Target, a bacterial DUF4326 domain-containing protein: MPARLQRQRRKGWTAPDGAIYVGRGSRWGNHWVAWRDTDGECWWVSCGGCHHGPFADREEAHQQAADLYRTDLTTPGPHHTRLIDPVPTPADAWKHLRGRDLMCWCRPDLPCHADILLTIANDQHPAF

Starting binder, a nanobody (VHH): QVQLVESGGGSVQAGGSLRLSCAASGNTYRIFVLGWFRQAPGKEREGVAALHLPMDKTYYADSVKGRFTVSLDNAKNTVYLQMNSLKPEDTALYYCAASDNPGIRRYFDEDEYDYWGQGTQVTVSA

This is the structural model for those sequences.
């Protein structure tokens, strides 16, 4: 079964054959960043100058970032005005990611956009 | 991914003013912090000013506080550095830099910045 994998930074680590990197820098990356505001002792989710929050903890912020990614992925455009590259569609995910392990940097215990991609790519053909 | 292009440099006499521009293009959604750095001949590059975009907060080095102002034109994806009351010690190559980490804490640490412009020269004569 396709799985979400955490990319490792240790020497000698290599990605499993056929795994696809879906983190920031790839076409699949989540533009929404969960981050800690240490001055305010809270969390935010931001994309450029736009932000959502505050959130009390990391898990809530990461869940919001994933939820915003789901909305972007499943809503026809146009999207956030600062996005130059096209946002992937459910059809893109089904076509290119189906059956593939998905890899990013996120801790396995946090919500991640890779979970959204796994679900959409493998559970159904998108109704568009 | 992100490109930054500075402009507006030049030569002025002490007491004069200049406005530097930093035009951002590419994947500008990745930009969370914009910084201005400068490097005088024979010196290390130092932070001058920064703007945290999500929180709309500005930061200035003590040496320029009250004389320099950062502003943003969202419609043009351009950040400005207004430099007033210029002094000969402000002579330097000025760089625009951007960070894709909204959680940075050291605004004048160049290692926190991911994208850099080529620089624009500012020369202030006595």

The site spans target strands carrying V33, W35, S46, C47, G48 and H51, and target loops carrying R24, H31 and R82 to D85. The nanobody meets it with its three binding loops, CDR1, CDR2 and CDR3. Numbering is sequential along each chain, and residues belong to the binder unless marked as the target's. Every structure and binding outcome here is computed, not measured.

## Variant 1

Q: F32 in CDR1 rests on target V33, S46, C47 and G48, M55 in CDR2 meets target W35 and W44, and R106 in CDR3 has no stable partner. How does F32M/M55F/R106G compare with the start?

A: Predicted binding is weaker. M32 keeps only target V33 and C47, F55 takes over target H51 from P54, and Y29 gains target D85 but loses its backbone hydrogen bond to target G48. Reduced contact along that strand may contribute.

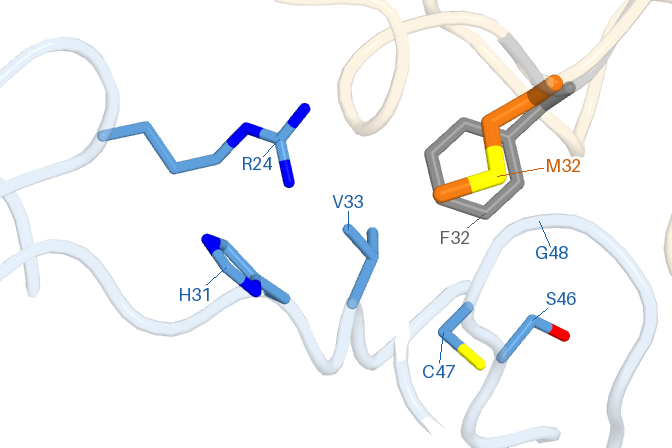
F32M beside target V33, S46, C47 and G48, with the old side chain gray, the new one orange and the target blue. Throughout, dashed lines are the polar contacts of just the one model drawn; the text counts only contacts that most of the models share.

## Variant 2

Q: G26 grazes target I84, F32 covers target V33 and C47, and R105 brushes target T38. What does G26E/F32H/R105D do to the starting design?

A: Predicted affinity falls. The binder docks differently, with D105 contacting target R36 and W43 and forming a salt bridge to target R58. H32 only skims target A34, and E26 has no lasting contact. Polar histidine may suit the old hydrophobic patch poorly.

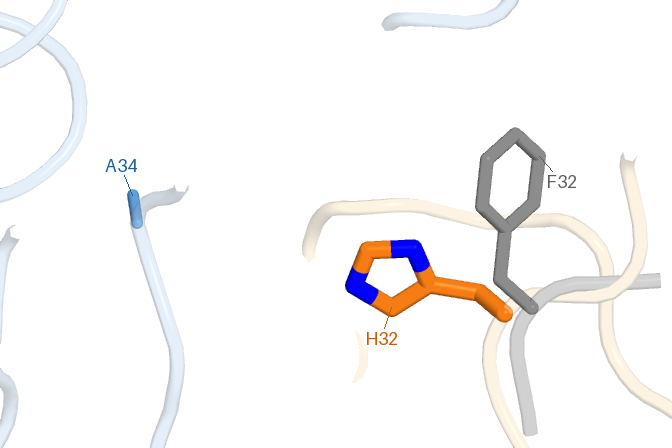
F32H near target A34, with the old binder overlaid on the new pose.

## Variant 3

Q: G26 lies near target I84, P54 sits against target S46 and H51, and D100 forms a salt bridge with target R24. What follows from G26Y/P54V/D100T?

A: A large predicted loss, with no reliable placement of the binder. Proline restricts the backbone, so replacing it may loosen CDR2 and its backbone hydrogen bond to target H51.

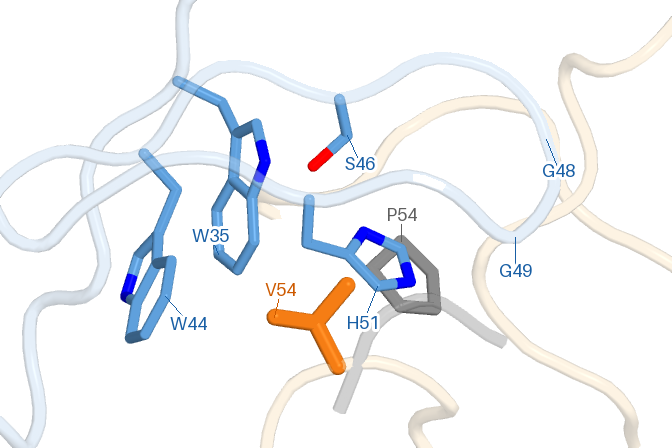
P54V beside target S46 and H51.

## Variant 4

Q: P54 meets target S46 and H51, M55 target W35 and W44, and P102 target V33 and W35, while R105 grazes target T38. How does P54L/M55W/P102W/R105H fare?

A: It is predicted to bind far more weakly, and its position is uncertain. Exchanging two compact prolines for bulky residues could both crowd the strands and reshape the loops.

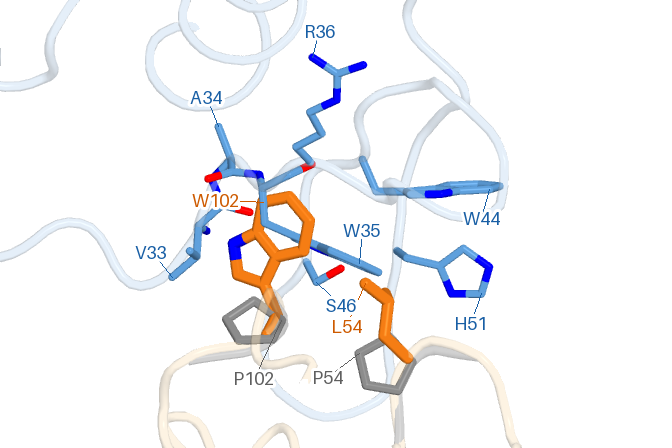
P54L and P102W overlaid on the earlier pose, near target V33, W35, S46 and H51.

## Variant 5

Q: G26 skims target I84, H52 leans on target W35, and both R30 and D100 lie by target R24. What is the effect of G26Y/R30H/H52N/D100E?

A: Predicted affinity falls sharply, leaving no trustworthy contacts. Any relief of repulsion between the arginines may be outweighed by losing the H52 ring or lengthening the acid at 100.

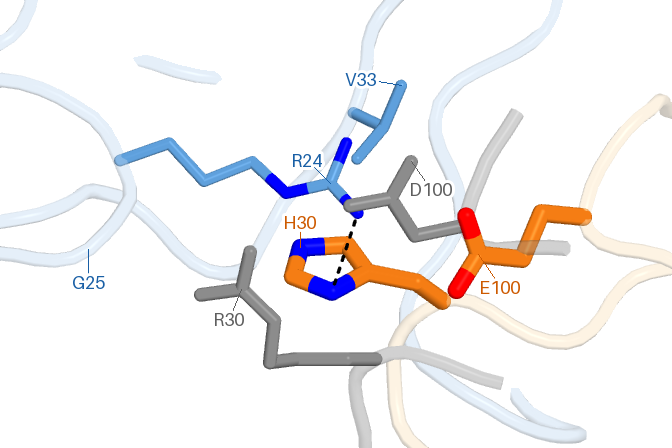
R30H and D100E near target R24, G25 and V33.

## Variant 6

Q: N27 lightly touches target I84 and D85, I31 and L53 brush target G48, and P54 rests on target S46 and H51. What about N27D/I31F/L53I/P54V?

A: This variant is far inferior by the score, and no clear docking emerges. Adjacent beta-branched residues at 53 and 54 may distort CDR2, though the CDR1 substitutions could also matter.

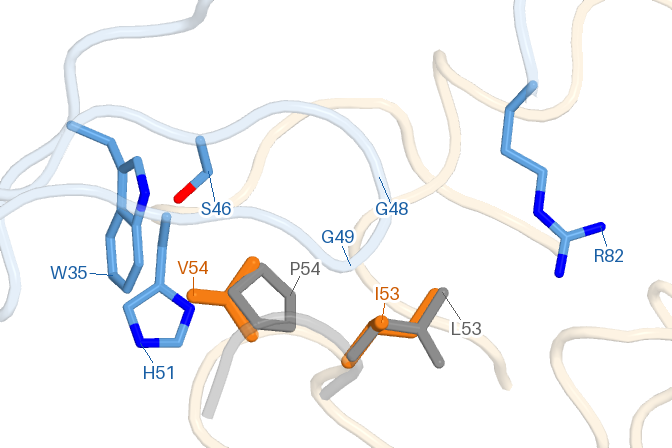
P54V and L53I near target S46, G48, G49 and H51.

## Variant 7

Q: F32 covers target V33 and C47, L53 skims target G48 and G49, and G103 grazes target W35 and R36. How does F32P/L53I/G103F compare?

A: Predicted binding is much weaker, without a dependable pose. Proline at 32 removes both a large side chain and a backbone NH, which plausibly disrupts CDR1 packing.

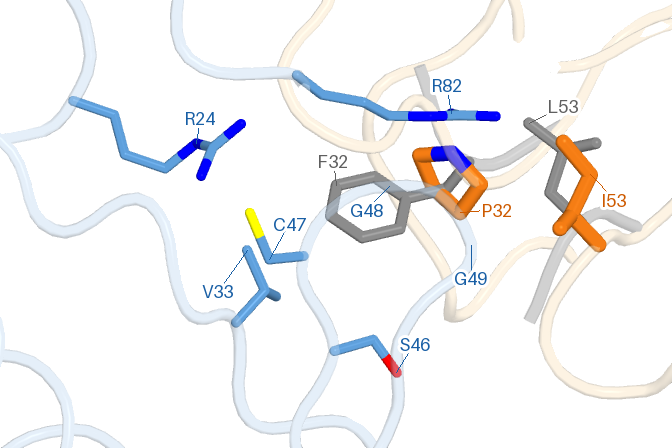
F32P and L53I overlaid on the earlier pose, near target V33, C47 and G48.

## Variant 8

Q: G26 and T28 brush target I84 and R82, respectively. Y29 lies against target H31 and L83, and F32 against target V33 and C47. What does G26F/T28V/Y29Q/F32L bring?

A: It brings a large predicted loss and an unresolved interface. Glutamine probably cannot replace the broad face of the tyrosine ring, although its effect is not isolated.

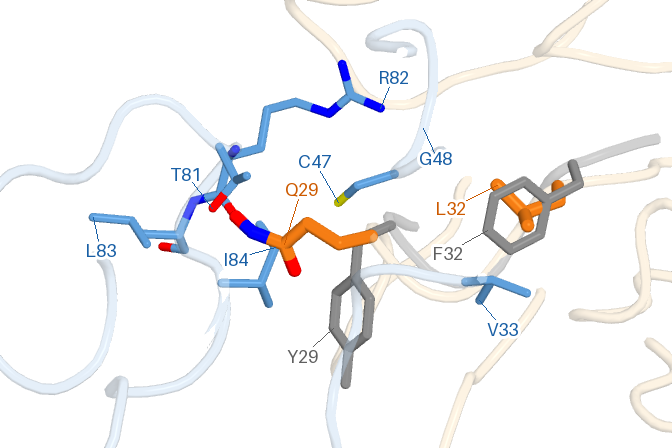
Y29Q and F32L near target V33, C47, G48 and L83.

## Variant 9

Q: R30 sits near the like charge of target R24, while H52 and M55 both touch target W35. What happens with R30L/H52N/M55R?

A: Predicted affinity falls steeply, and the binder cannot be placed with confidence. The more polar N52 and charged R55 may be poor partners for the target's tryptophan surface.

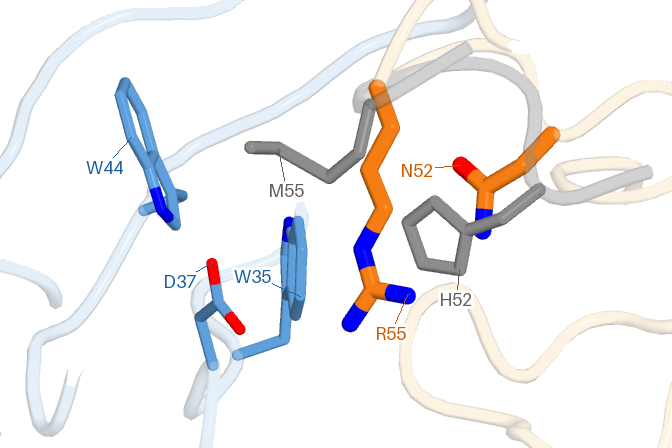
M55R and H52N near target W35, D37 and W44.

## Variant 10

Q: T28 skims target R82, D100 pairs with target R24, and P102 rests on target V33 and W35. How does T28S/D100K/P102L do?

A: It is predicted to bind much more weakly, with no settled arrangement. K100 may repel target R24, and leucine lacks the rigid ring of P102.

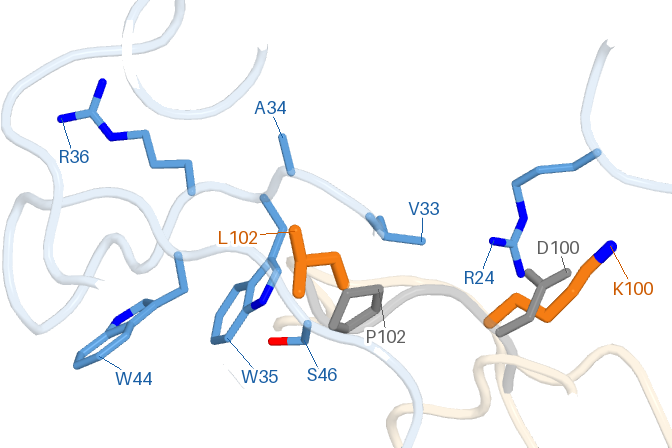
P102L and D100K overlaid on the earlier pose, near target R24, V33 and W35.

## Variant 11

Q: H52 touches target W35, P54 meets target S46 and H51, and K57 just reaches target D39. What comes of H52N/P54A/K57N?

A: The predicted loss is large and the docking unreliable. Alanine is unlikely to crowd anything, so lost proline rigidity or histidine packing is a more plausible cause.

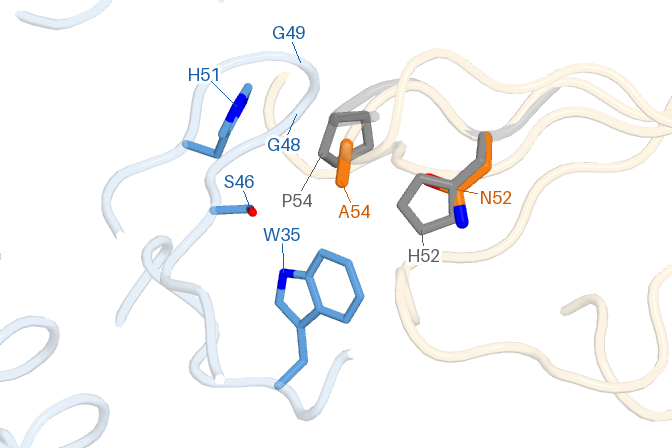
P54A and H52N overlaid on the earlier pose, near target W35, S46 and H51.

## Variant 12

Q: R30 lies by target R24, M55 touches target W35 and W44, and D56 has no stable partner. How does R30L/M55F/D56F compare with the start?

A: Predicted binding is stronger, and all three substitutions carry forward in the best design so far. L30 lies against target R24, F55 adds target H51 to the two tryptophans, and F56 makes no lasting contact. Y29 now hydrogen-bonds to the backbone of target G25 instead of G48, P54 stops packing against target H51, and the D100 salt bridge disappears.

Replacing charge repulsion with nonpolar packing may explain the gain. However, R30L and M55F each appeared in an earlier predicted loss, so accompanying substitutions matter.

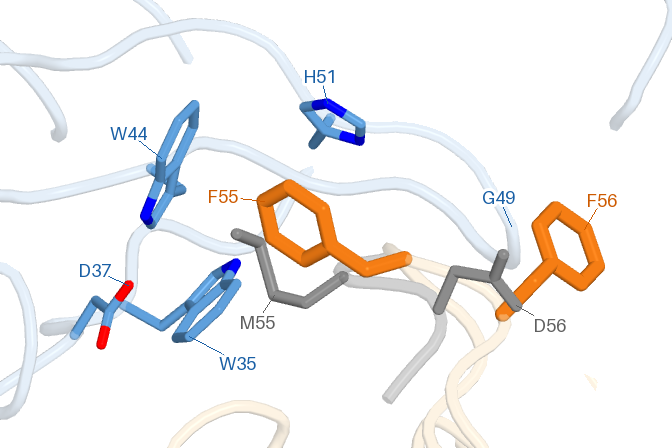
M55F and D56F near target W35, W44 and H51.

## Variant 13

Q: In the best design so far, Y29 engages target G25 and H31, F32 covers target V33, S46 and C47, and H52 meets target W35. What does Y29N/F32H/H52F do?

A: It is far inferior by the score and yields no credible pose. As in variant 8, positions 29 and 32 change together, suggesting that CDR1 needs substantial nonpolar surface here.

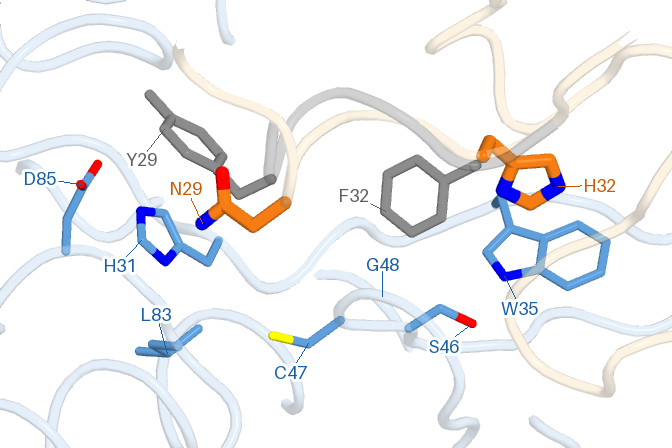
F32H and Y29N overlaid on the earlier pose, near target H31, S46, C47 and L83.

## Variant 14

Q: T28 grazes target I84, F32 covers target V33, S46 and C47, and N101 and I104 have no stable partners. What follows from T28V/F32M/N101D/I104L?

A: Predicted affinity rises, and all four substitutions join the best design so far. V28 nestles against target L83 and D85, with a backbone hydrogen bond to the latter. Y29 adds contacts with target G29 and N30 and a hydrogen bond to the backbone of target S26. M32 keeps target V33 and C47, while D101 and L104 remain unengaged. H52 and F55 leave the target's tryptophans.

A closer fit of CDR1 to the target loops may outweigh those losses. F32M was also in variant 1, so it cannot simply take the credit.

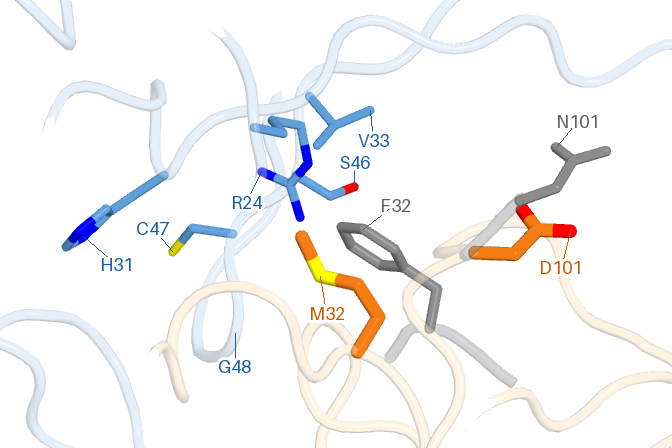
F32M and N101D, with target R24, V33, S46 and C47.

## Variant 15

Q: P54, F55 and F56 now rest on target S46, H51 and R82, respectively. How does P54G/F55S/F56G fare?

A: Predicted binding is far weaker, with no well-defined interface. Removing three rings and adding two glycines probably costs CDR2 both contact area and stiffness.

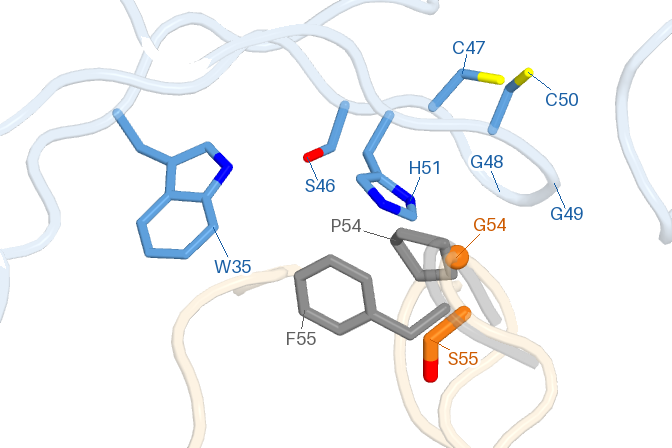
P54G and F55S overlaid on the earlier pose, near target S46 and H51.

## Variant 16

Q: L34 brushes target L83, P54 meets target S46, and P102 sits on target V33, W35 and S46. What is the effect of L34K/P54N/P102G?

A: A large predicted loss results, and the placement is uncertain. Both loops may slacken without their prolines, and lysine could disturb the nanobody's own packing at 34.

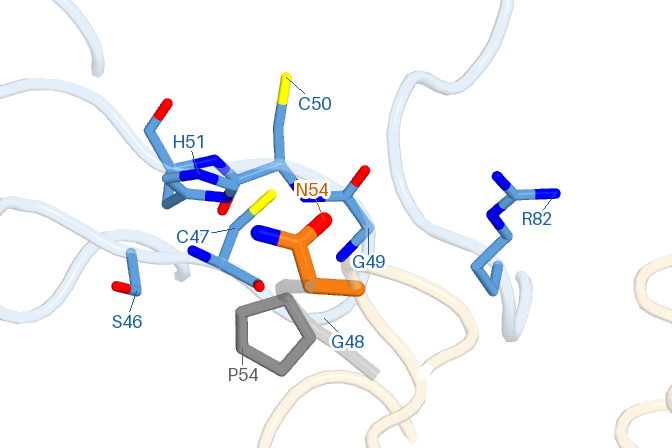
P54N overlaid on the earlier pose, near target S46, G48 and H51.

## Variant 17

Q: N27 skims target G25, S26 and D85, F55 touches target H51, and P102 rests on target V33, W35 and S46. What happens with N27V/F55L/P102K?

A: The variant is predicted to bind far more weakly and has no reliable pose. A flexible, charged lysine seems ill suited to the largely hydrophobic patch under P102.

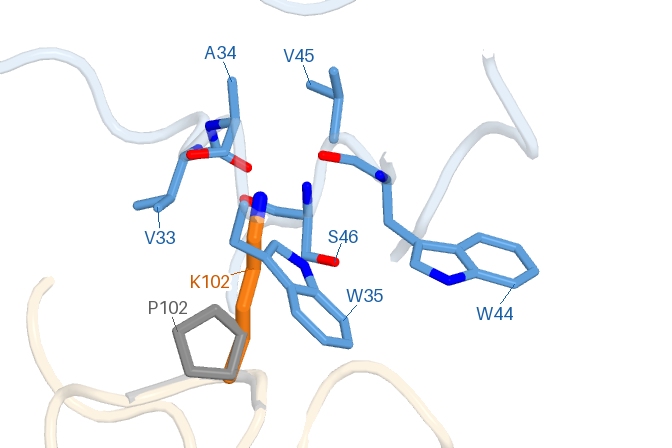
P102K overlaid on the earlier pose, near target V33, W35 and S46.

## The final design

Variant 14 is the best overall, carrying T28V/R30L/F32M/M55F/D56F/N101D/I104L: QVQLVESGGGSVQAGGSLRLSCAASGNVYLIMVLGWFRQAPGKEREGVAALHLPFFKTYYADSVKGRFTVSLDNAKNTVYLQMNSLKPEDTALYYCAASDDPGLRRYFDEDEYDYWGQGTQVTVSA

Its predicted binding is far stronger than that of the start, and its interface is modelled with confidence.

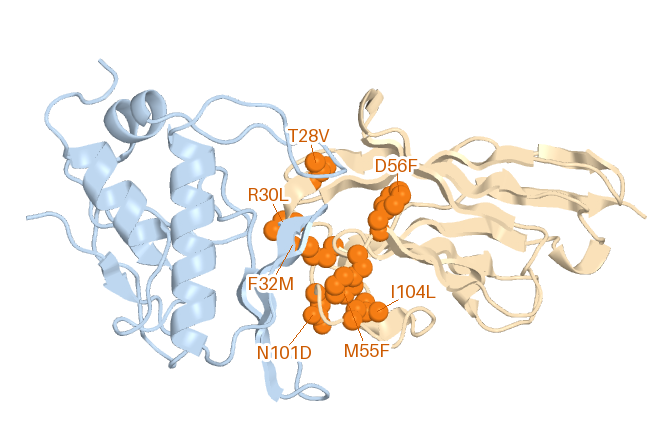
The final complex, with the target pale blue, the binder pale orange and side chains that differ from the start as orange spheres.

## What this target wants

The predictions favor a largely nonpolar CDR1 fitted against the target loops. That means valine at 28 by target L83 and D85, and tyrosine at 29 to pack and hydrogen-bond along target R24 to H31. Position 30 suits an uncharged leucine against target R24, and 32 suits methionine or phenylalanine over target V33 and C47.

On the strands, they favor compact, rigid prolines at 54 and 102, with an aromatic residue at 55 beside target H51. I31, L53, F56 and framework residues L72 and N77 complete the contact around target R82 to I84.

The predictions argue against replacing either proline, putting polar residues at 32, removing the ring at 29, or adding positive charge at 55, 100 or 102. Every variant altering H52, L53 or D100 is also a large predicted loss, although the final contacts do not explain a need for H52 or D100. Since substitutions always come in groups, each of these preferences remains an inference.